Researcher: The starting design is an antibody Fv against a toxin from Brevundimonas, or possibly one domain of it.

Target: MARLRISKAARADMRAIFRQSAEMFGLSQADAYVADLHSAFDLIATFPQSGRESRKTEPPVRILPRKAHIILYASDDQGVLILRVRHAREDWLNDPLGHTADTGGEP

Starting design: VH: QVQLVQSGAEVKKPGASVKVSCKASGYTFTSYYMHWVRQAPGQGLEWMGRIDPKNGDTKYAPRLQDRVTMTRDTSTSTVYMELSSLRSEDTAVYYCARHSSIGGFDYWGQGTTVTVSS VL: DVVMTQSPLSLPVTLGQPASISCKSSQSIDLDSLFNNLHWFQQRPGQSPRRLIYKAYELSSGVPDRFSGSGSGTDFTLKISRVEAEDVGVYYCMQSNGYSYTFGQGTRLEIK

Structure prediction before any mutation:
């Protein structure tokens, strides 16, 4: 099992997901939803190549869909880093330099 | 046991070309971008460019784009950097470096000294 | 092009004392972006560079925790809480923006 780390940005994403879920569906459902996202992180740590590779970023990232969200991560010899957790309907490829998007790779 | 092993030192005259190799081992060669960085004597690091070994796509530093060519051979897991129209200011140690998927350059070659002198 | 400016360029330090190296970028670095990053490298005398810190804050494997990175926007700092003899060398920051890669000029750390 690869070492799992969660970036500052991804931790903030998870807190925002919890708050929004709790406001909309209550604390019990928010807890369950966030627990499911963490189980997907464990899957990634066990099988780092589970997510589809996207070369729209530099360096490339991997993408794993989970429920209403996508998990953006990278892996190498030092383990797995969860980069972001974005809603599936967001434009997660926020490219400040205007790269041409590969729409086939976005959820 | 990732290793990046570079070709040996070169001595060239102004106007010539040099081609430096970087052989990768211990990982999936096509999964990581490879960069070239040079360092003139007593000077800092200068990024020259990078290649995607999966498809051969390159990006070069604007100062060098007219003179640098990067290629790869996936059958030997080797990246090449060729610098043409050499000048004395091209005297430097040339490094290859692997682009970590997590960030930064996590493995570096041992360096190749290129000396350009008349 | 993005310009990275380090200060000081020369940093003599007494063993056991803290050290701080500044790196300023001509453009804001958005660390929440999948394209924009700030990294730190160490080059000991006669050696290839090695990665110390990636994504401004994250220690590379095998780097002692006396090293730390901080900052945001255009201002970034590498700190060594207690300088040891093996810390002698040149330290570089580097930005990446998905298209280009720019090193600072380097900061030479020496023991007084």
């Amino acid at each position: 099992m690869a070492r799992l780390r969660i970036s500052k940005a991804a931790r903030a994403d998870m807190r925002a997901i919890f708050r929004q879920s709790a406001e909309m569906f209550g604390l019990s459902q928010a807890d369950a939803y966030v627990a499911d996202l963490h189980s997907a992180f464990d899957l990634i740590a066990t099988f780092p190549q589970s997510g589809r590779e996207s070369r729209k970023t530099e360096p490339p990232v991997r993408i794993l869909p989970r429920k209403a969200h996508i998990i953006l991560y990278a892996s190498d010899d030092q383990g797995v880093l969860i980069l972001r957790v974005r809603h599936a309907r967001e434009d997660w490829l926020n490219d400040p330099l205007g790269h041409t998007a590969d729409t086939g790779g976005e959820p | 046991q990732v290793q990046l092993v570079q070709s040996g030192a070169e001595v060239k005259k102004p106007g010539a070309s040099v081609k430096v190799s970087c052989k990768a081992s211990g990982y999936t060669f096509t999964s990581y971008y490879m960069h070239w960085v040079r360092q003139a004597p007593g000077q800092g690091l200068e990024w020259m460019g990078r290649i995607d070994p999966k498809n051969g796509d390159t990006k070069y530093a604007p100062r060098l784009q007219d003179r640098v060519t990067m290629t790869r051979d996936t059958s030997t897991s080797t990246v090449y950097m060729e610098l043409s129209s050499l000048r004395s200011e091209d005297t430097a140690v040339y490094y290859c470096a692997r682009h970590s998927s997590i960030g930064g350059f996590d493995y570096w070659g041992q360096g190749t000294t290129v000396t350009v002198s008349s | 092009d993005v310009v990275m400016t380090q200060s000081p360029l020369s940093l003599p330090v007494t063993l056991g004392q803290p050290a701080s190296i500044s790196c300023k970028s001509s453009q804001s670095i958005d660390l929440d972006s999948l394209f924009n990053n700030l990294h730190w490298f160490q080059q000991r005398p006669g050696q290839s560079p090695r990665r110390l810190i990636y994504k401004a804050y994250e220690l590379s494997s095998g780097v002692p925790d006396r090293f730390s990175g901080s900052g945001s926007g255009t201002d970034f700092t590498l700190k060594i809480s207690r300088v040891e003899a093996e810390d002698v060398g040149v330290y570089y920051c580097m930005q990446s923006n998905g298209y280009s890669y720019t090193f600072g000029q380097g900061t030479r750390l020496e023991i007084k």

How does it sit, numbering each chain sequentially?

Modeller: The structures and outcomes here come from a structural model and are plausible but unmeasured. VH R50 and K59 form salt bridges with target E58, VH D52 with target R55, and VH R98 with target D77. VH I102 rests against target A74, D76 and L81. VL L34 lies on target T57, L83 and W92, while VL Y101 hydrogen-bonds to target E58. This is our reference until a design improves on it.

Researcher: Take H to D at VH position 99 and Y to D at VL position 99. The histidine rests on target P59; the tyrosine has no stable partner. Is the predicted effect on affinity enhancing, neutral or detrimental?

Modeller: Strongly detrimental, with no reliable pose predicted. Two added carboxylates may be unwelcome near the target's acidic residues, but neither can be singled out.

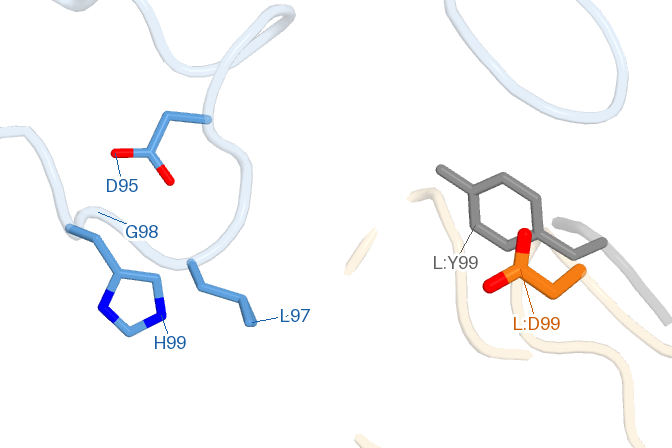
Y to D at VL position 99, old side chain gray and new orange, with target D95, L97 and H99 in blue. These views use one predicted model apiece and draw its polar contacts as dashes; some don't hold up in repeat predictions, and the text doesn't count them.

Researcher: VL F35 touches target K56, T57, L93, D95 and P96, and VL L59 grazes target R5. With F to W at position 35 and L to D at position 59, is predicted binding tighter than the reference's?

Modeller: No, about as tight, so neither is kept. Tryptophan retains those neighbours except L93, aspartate still grazes R5, and VL L34 loses target W92. Position 35 seems to accept a larger ring.

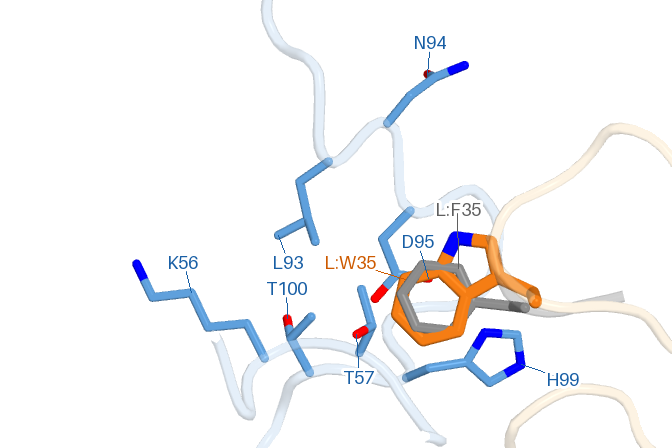
F to W at VL position 35, with target K56, T57, L93 and D95.

Researcher: VH K59 pairs with target E58, and VL K55 lies across target L81 and L83. Would you keep or drop K to Y at VH position 59 with K to W at VL position 55?

Modeller: Drop it; predicted binding suffers. Neither ring finds a lasting contact, the pose shifts, and VH D52 loses its bridge to target R55. The lysines probably offer charge and flexible reach that rings cannot.

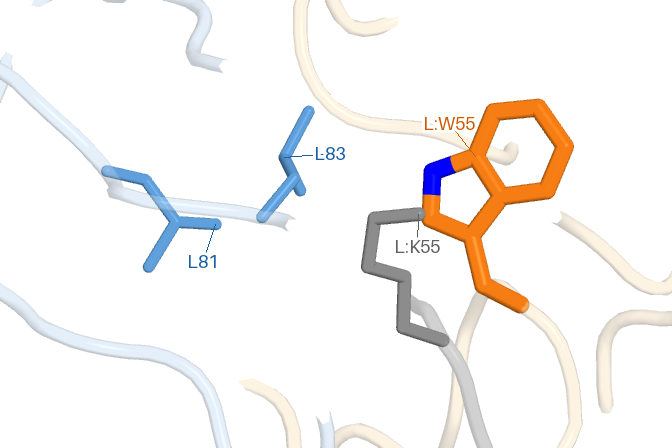
K to W at VL position 55, with target L81 and L83.

Researcher: VH K54 sits against the similarly charged target R55, and VL Y57 against target K8. I'm curious whether K to D at VH position 54 and Y to V at VL position 57 hold the target more firmly.

Modeller: No, less firmly in the prediction. Aspartate forms a salt bridge with R55 and valine still touches K8, but VH Y33 loses target P60. Giving up the broad tyrosine ring may cost more than the charge pair returns.

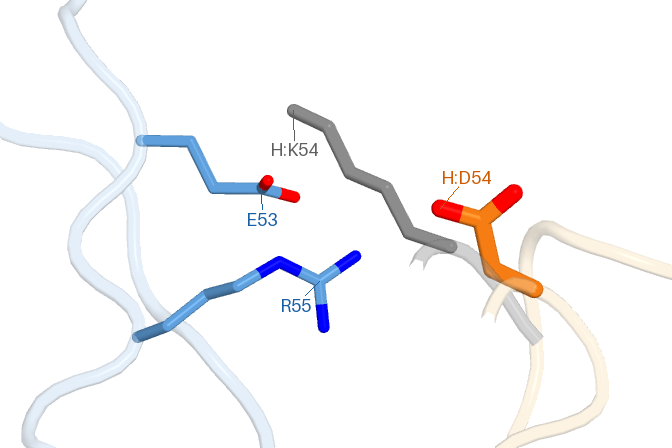
K to D at VH position 54, with target E53 and R55.

Researcher: Consider Y to W at VH position 33, L to S at VL position 31 and A to V at VL position 56. Only the tyrosine has steady partners, target E58 and P60. Is this worth pursuing?

Modeller: No, it is predicted to bind far worse. Tryptophan keeps E58 but loses P60, and the VL replacements stay off the target. The larger ring may fit poorly, or the VL loops may lose their shape.

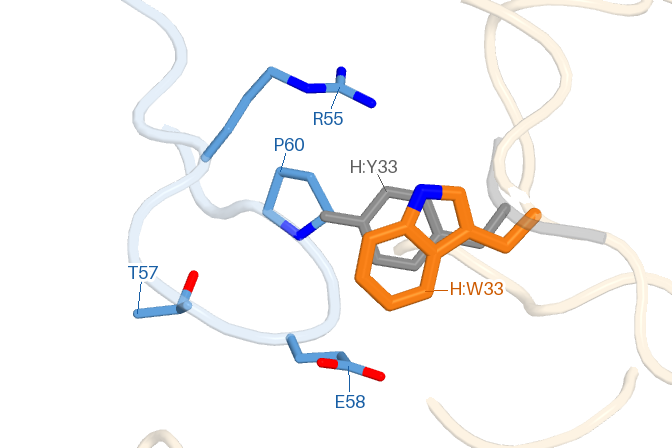
Y to W at VH position 33, with target R55, E58 and P60.

Researcher: VL D32 has a backbone hydrogen bond with target R84, VL Y99 has no regular contact, and VL Y101 bonds to target E58. Is the binder improved by D to N at position 32, Y to D at position 99 and Y to S at position 101?

Modeller: It appears not; predicted binding worsens sharply, and no dependable pose emerges. Serine is probably too short to reach E58, though both designs with aspartate at VL 99 fare badly.

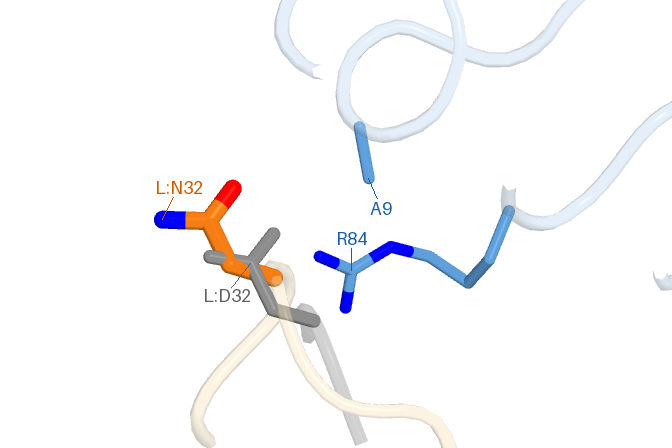
D to N at VL position 32, overlaid on the reference pose, with target A9 and R84.

Researcher: How would you classify Y to G at VH position 33, F to W at VL position 35 and S to P at VL position 61? The tyrosine covers target E58 and P60, the phenylalanine covers the patch around target T57, and the serine brushes target Q78.

Modeller: Detrimental to predicted affinity. Glycine loses both contacts, while tryptophan sits much as in the earlier design and proline rests on Q78. New hydrogen bonds to target D77 and Q78 apparently cannot offset the missing VH ring.

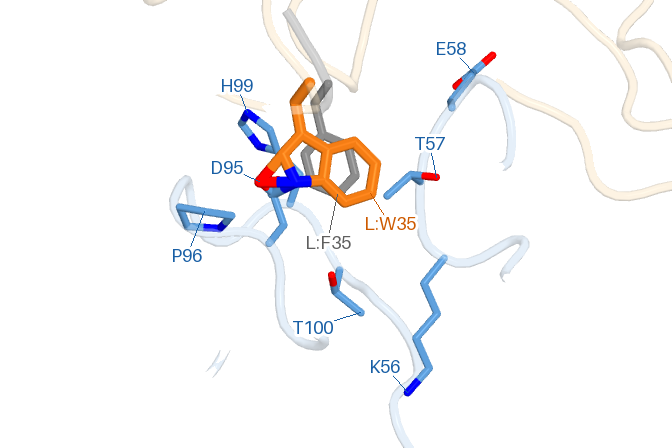
F to W at VL position 35, with target K56, T57, D95 and P96.

Researcher: VH D52 pairs with target R55, VH Y107 skims target D77, and VL Y54 bonds to target R5 and touches L81. Does binding tighten with D to E at VH position 52, Y to W at VH position 107 and Y to V at VL position 54?

Modeller: Yes, it is predicted to be tighter, and all three enter the reference. Glutamate keeps the R55 bridge, tryptophan skims target Q78, and valine leaves the target. These contacts don't explain the gain, although VL E58 now pairs with target R5.

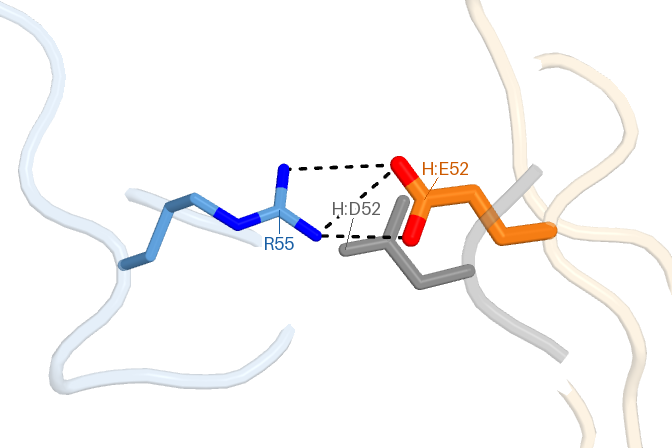
D to E at VH position 52, with target R55.

Researcher: Would you keep Y to W at VH position 33, E to D at VH position 52 and Y to F at VL position 57? The present residues meet target E58, R55 and K8, respectively.

Modeller: Drop them; modelled binding suffers greatly. All three contacts persist, so the cause is unclear. Still, every design replacing VH Y33 has lost ground, suggesting that tyrosine suits that spot.

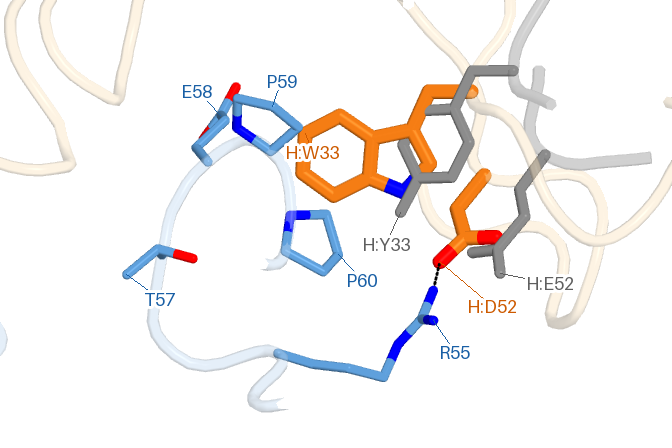
Y to W at VH position 33 and E to D at VH position 52, with target R55, E58 and P60.

Researcher: VL E58 pairs with target R5, touches S7 and bonds to the K8 backbone. VH W107 grazes target Q78, and VL Y101 bonds to target E58. I wonder whether W to Y at VH position 107, E to D at VL position 58 and Y to S at VL position 101 give a firmer hold.

Modeller: No, the computed hold is weaker. VH 107 stays peripheral, aspartate keeps only S7, and serine loses the hydrogen bond. Both shortened VL side chains probably fall short of their partners.

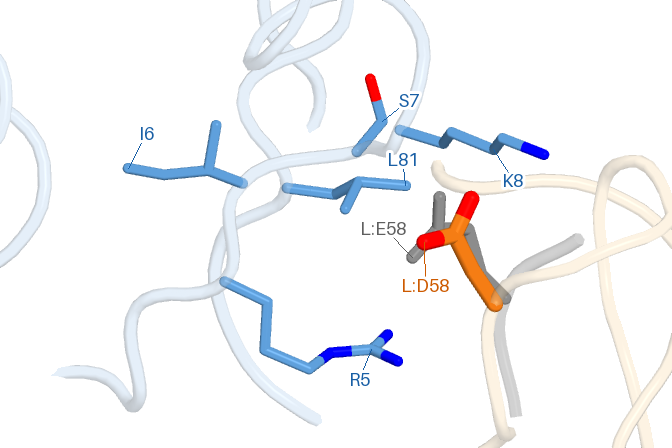
E to D at VL position 58, with target R5, S7 and K8.

Researcher: VL D32 now has no stable contact, while VL E58 engages target R5, S7 and K8. Is D to N at position 32 with E to K at position 58 worth pursuing?

Modeller: No, it is expected to bind much worse, and its placement is uncertain. Lysine near target R5 and K8 plausibly turns attraction into repulsion.

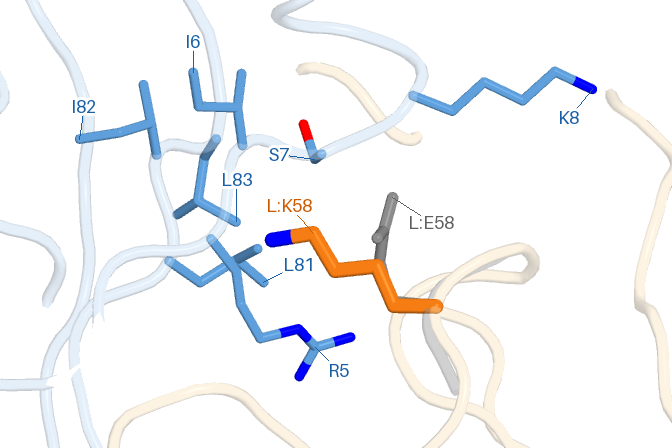
E to K at VL position 58, overlaid on the reference pose, with target R5, K8 and L81.

Researcher: VH D106 lies near the acidic target D76 and D77. VL L34 touches target W92 and has a backbone hydrogen bond with R84. Do D to N at VH position 106 and L to R at VL position 34 improve the binder?

Modeller: It appears not; predicted binding falls steeply, without a trustworthy pose. Putting arginine on a hydrophobic patch beside target R84 may outweigh any relief of repulsion, though the aspartate could matter too.

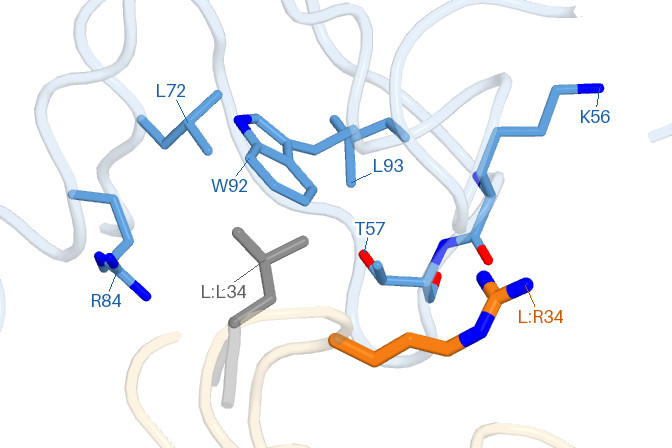
L to R at VL position 34, overlaid on the reference pose, with target L72, R84 and W92.

Researcher: Return to the unengaged VL D32 and to VL E58, paired with target R5. Is D to N at position 32 with E to L at position 58 enhancing, neutral or detrimental?

Modeller: Enhancing for predicted affinity, and both join the reference. Asparagine touches target A9 and has a backbone hydrogen bond with R84. Leucine settles on target L81, while VL Y57 and S61 gain hydrogen bonds with target K8 and Q78. The lysine design differs only at VL 58, so leucine is clearly preferred to lysine, probably because L81 offers a hydrophobic surface.

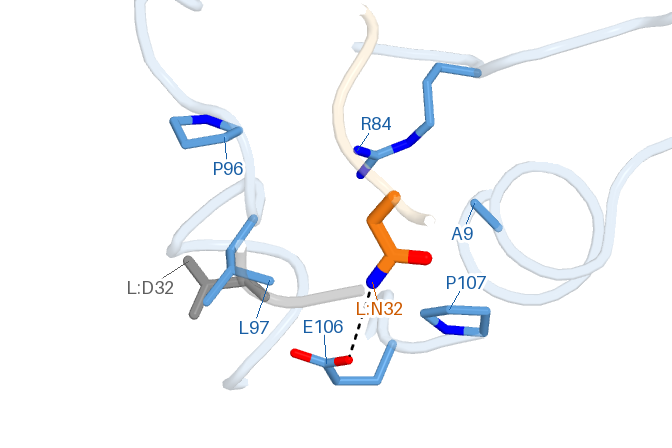
D to N at VL position 32, the old binder overlaid on the new pose, with target A9 and R84.

Researcher: VH E52 pairs with target R55, VH H99 lies on target E58 and P59, and VL D30 touches target L97. Is binding tighter with E to D at VH position 52, H to N at VH position 99 and D to N at VL position 30?

Modeller: No, it is predicted to be about as tight, and the reference stands. Aspartate keeps the bridge, while the asparagines only brush target P59 and T103. The lost packing seems dispensable, or is offset by VH K54 returning to R55.

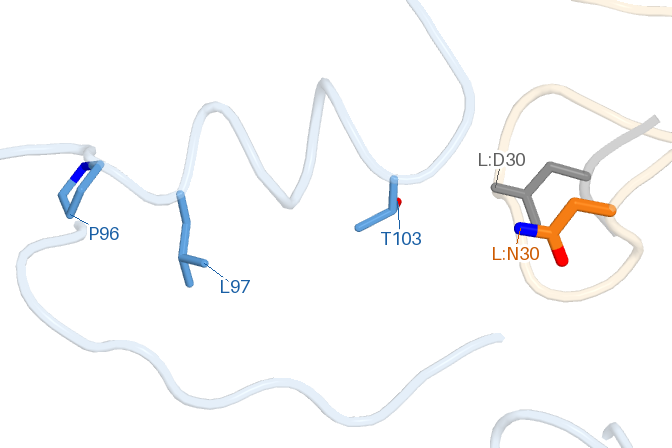
D to N at VL position 30, with target P96, L97 and T103.

Researcher: VL D30 meets target L97, and VL N32 meets target A9 and R84. Keep or drop D to Y at position 30 with N to G at position 32?

Modeller: Drop it; predicted binding suffers badly. Both positions disengage, and VL L34 loses target T57 and L83. Glycine may loosen the loop that presents this leucine, or tyrosine may displace it.

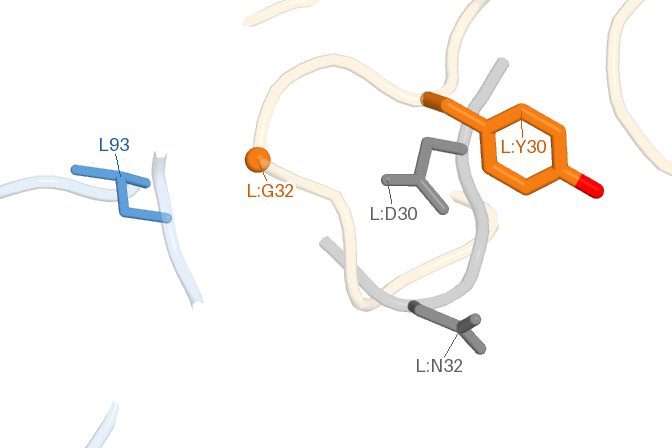
N to G at VL position 32 and D to Y at VL position 30, the old binder overlaid on the new pose, with target L93.

Researcher: VH D106 remains near target D76 and D77, while VL S33 and S60 skim target P96 and Q78. I'd like to know whether D to S at VH position 106, S to R at VL position 33 and S to D at VL position 60 hold the target more firmly.

Modeller: No, far less firmly in the model. Arginine pairs with target D95 and touches L97, but serine has no partner and aspartate only skims Q78. VL S61 loses its hold on Q78, which may contribute. Both designs removing VH D106 fare badly, so it may support its own loop.

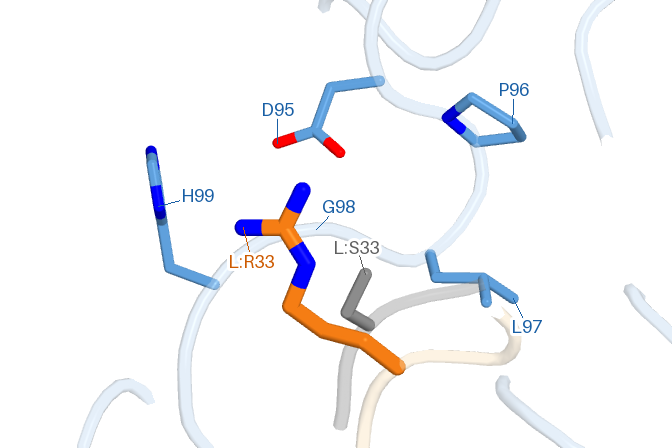
S to R at VL position 33, with target D95, P96 and L97.

Researcher: VH S100 hydrogen-bonds to target D76, and VH I102 covers target A74, D76 and L81. Is S to D at position 100 with I to T at position 102 worth pursuing?

Modeller: No, predicted binding is much worse, with no settled pose. Aspartate likely repels D76, and threonine offers less hydrophobic surface to the target's strands.

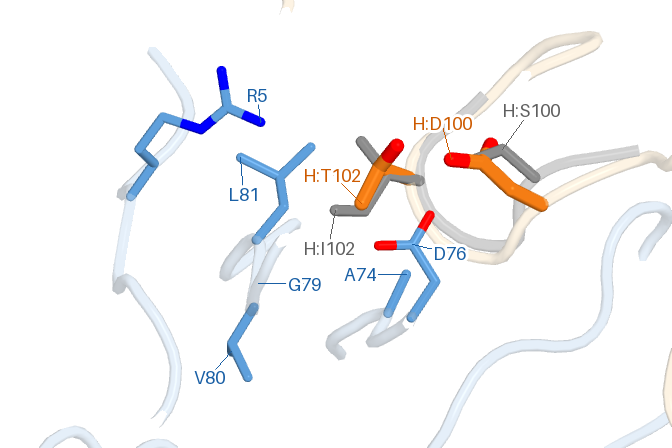
S to D at VH position 100 and I to T at VH position 102, overlaid on the reference pose, with target A74, D76 and L81.

Researcher: VL N32 contacts target A9 and R84, and VL Y57 lies on target K8 and bonds to its backbone. Is the binder improved by N to D at position 32 and Y to F at position 57?

Modeller: It appears not; predicted binding worsens. Aspartate keeps both contacts, and phenylalanine stays on K8 but loses the hydrogen bond. The missing hydroxyl is a plausible cause, though the added charge may contribute.

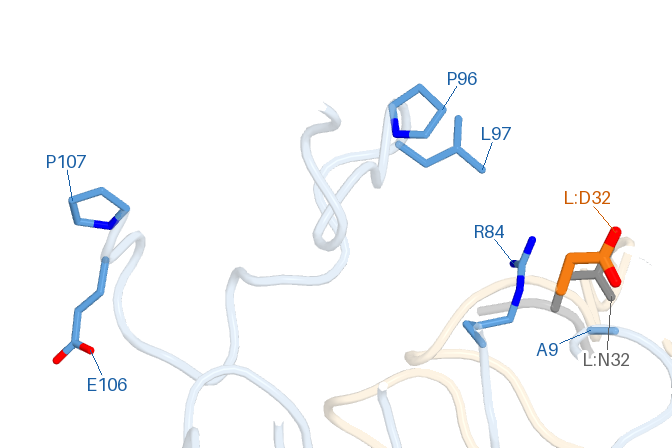
N to D at VL position 32, with target A9 and R84.

Researcher: Which design comes out best overall?

Modeller: The one carrying D to E at position 52 and Y to W at position 107 in VH, with D to N at position 32, Y to V at position 54 and E to L at position 58 in VL. It is predicted to bind better than the start, with moderate confidence in its interface.

Final design: VH: QVQLVQSGAEVKKPGASVKVSCKASGYTFTSYYMHWVRQAPGQGLEWMGRIEPKNGDTKYAPRLQDRVTMTRDTSTSTVYMELSSLRSEDTAVYYCARHSSIGGFDWWGQGTTVTVSS VL: DVVMTQSPLSLPVTLGQPASISCKSSQSIDLNSLFNNLHWFQQRPGQSPRRLIVKAYLLSSGVPDRFSGSGSGTDFTLKISRVEAEDVGVYYCMQSNGYSYTFGQGTRLEIK

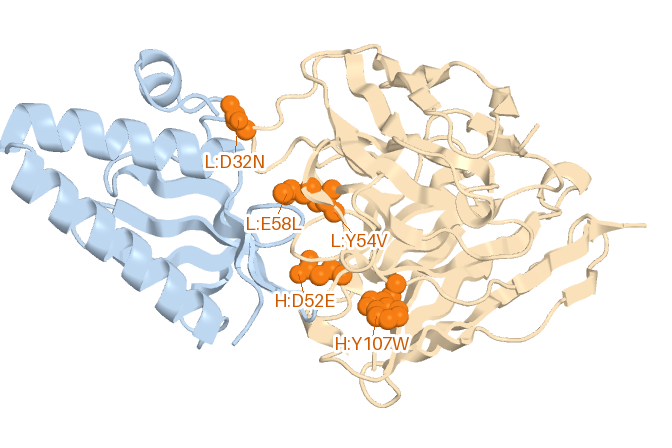
The whole final complex, target pale blue and binder pale orange, with side chains that differ from the start as orange spheres.

Researcher: What does this target want from a binder?

Modeller: The predictions favor complementary charges on its loops: VH R50 and K59 at target E58, VH R98 at target D77, and either acid at VH 52 for target R55. They favor hydrophobic side chains at VH 102, VL 34 and VL 58, against target A74, L81, L83 and W92. Tyrosines seem to suit VH 33, VL 57 and VL 101, offering rings and hydroxyls around target E58 and K8, with small, neutral polar residues at VH 100 and VL 32.

They disfavor positive charge at VL 34 or 58, added acids at VH 99, VH 100 or VL 99, glycine at VL 32, and removing VH D106. A new salt bridge does not guarantee a predicted gain. Since the replacements come in groups, most of these preferences remain inferences.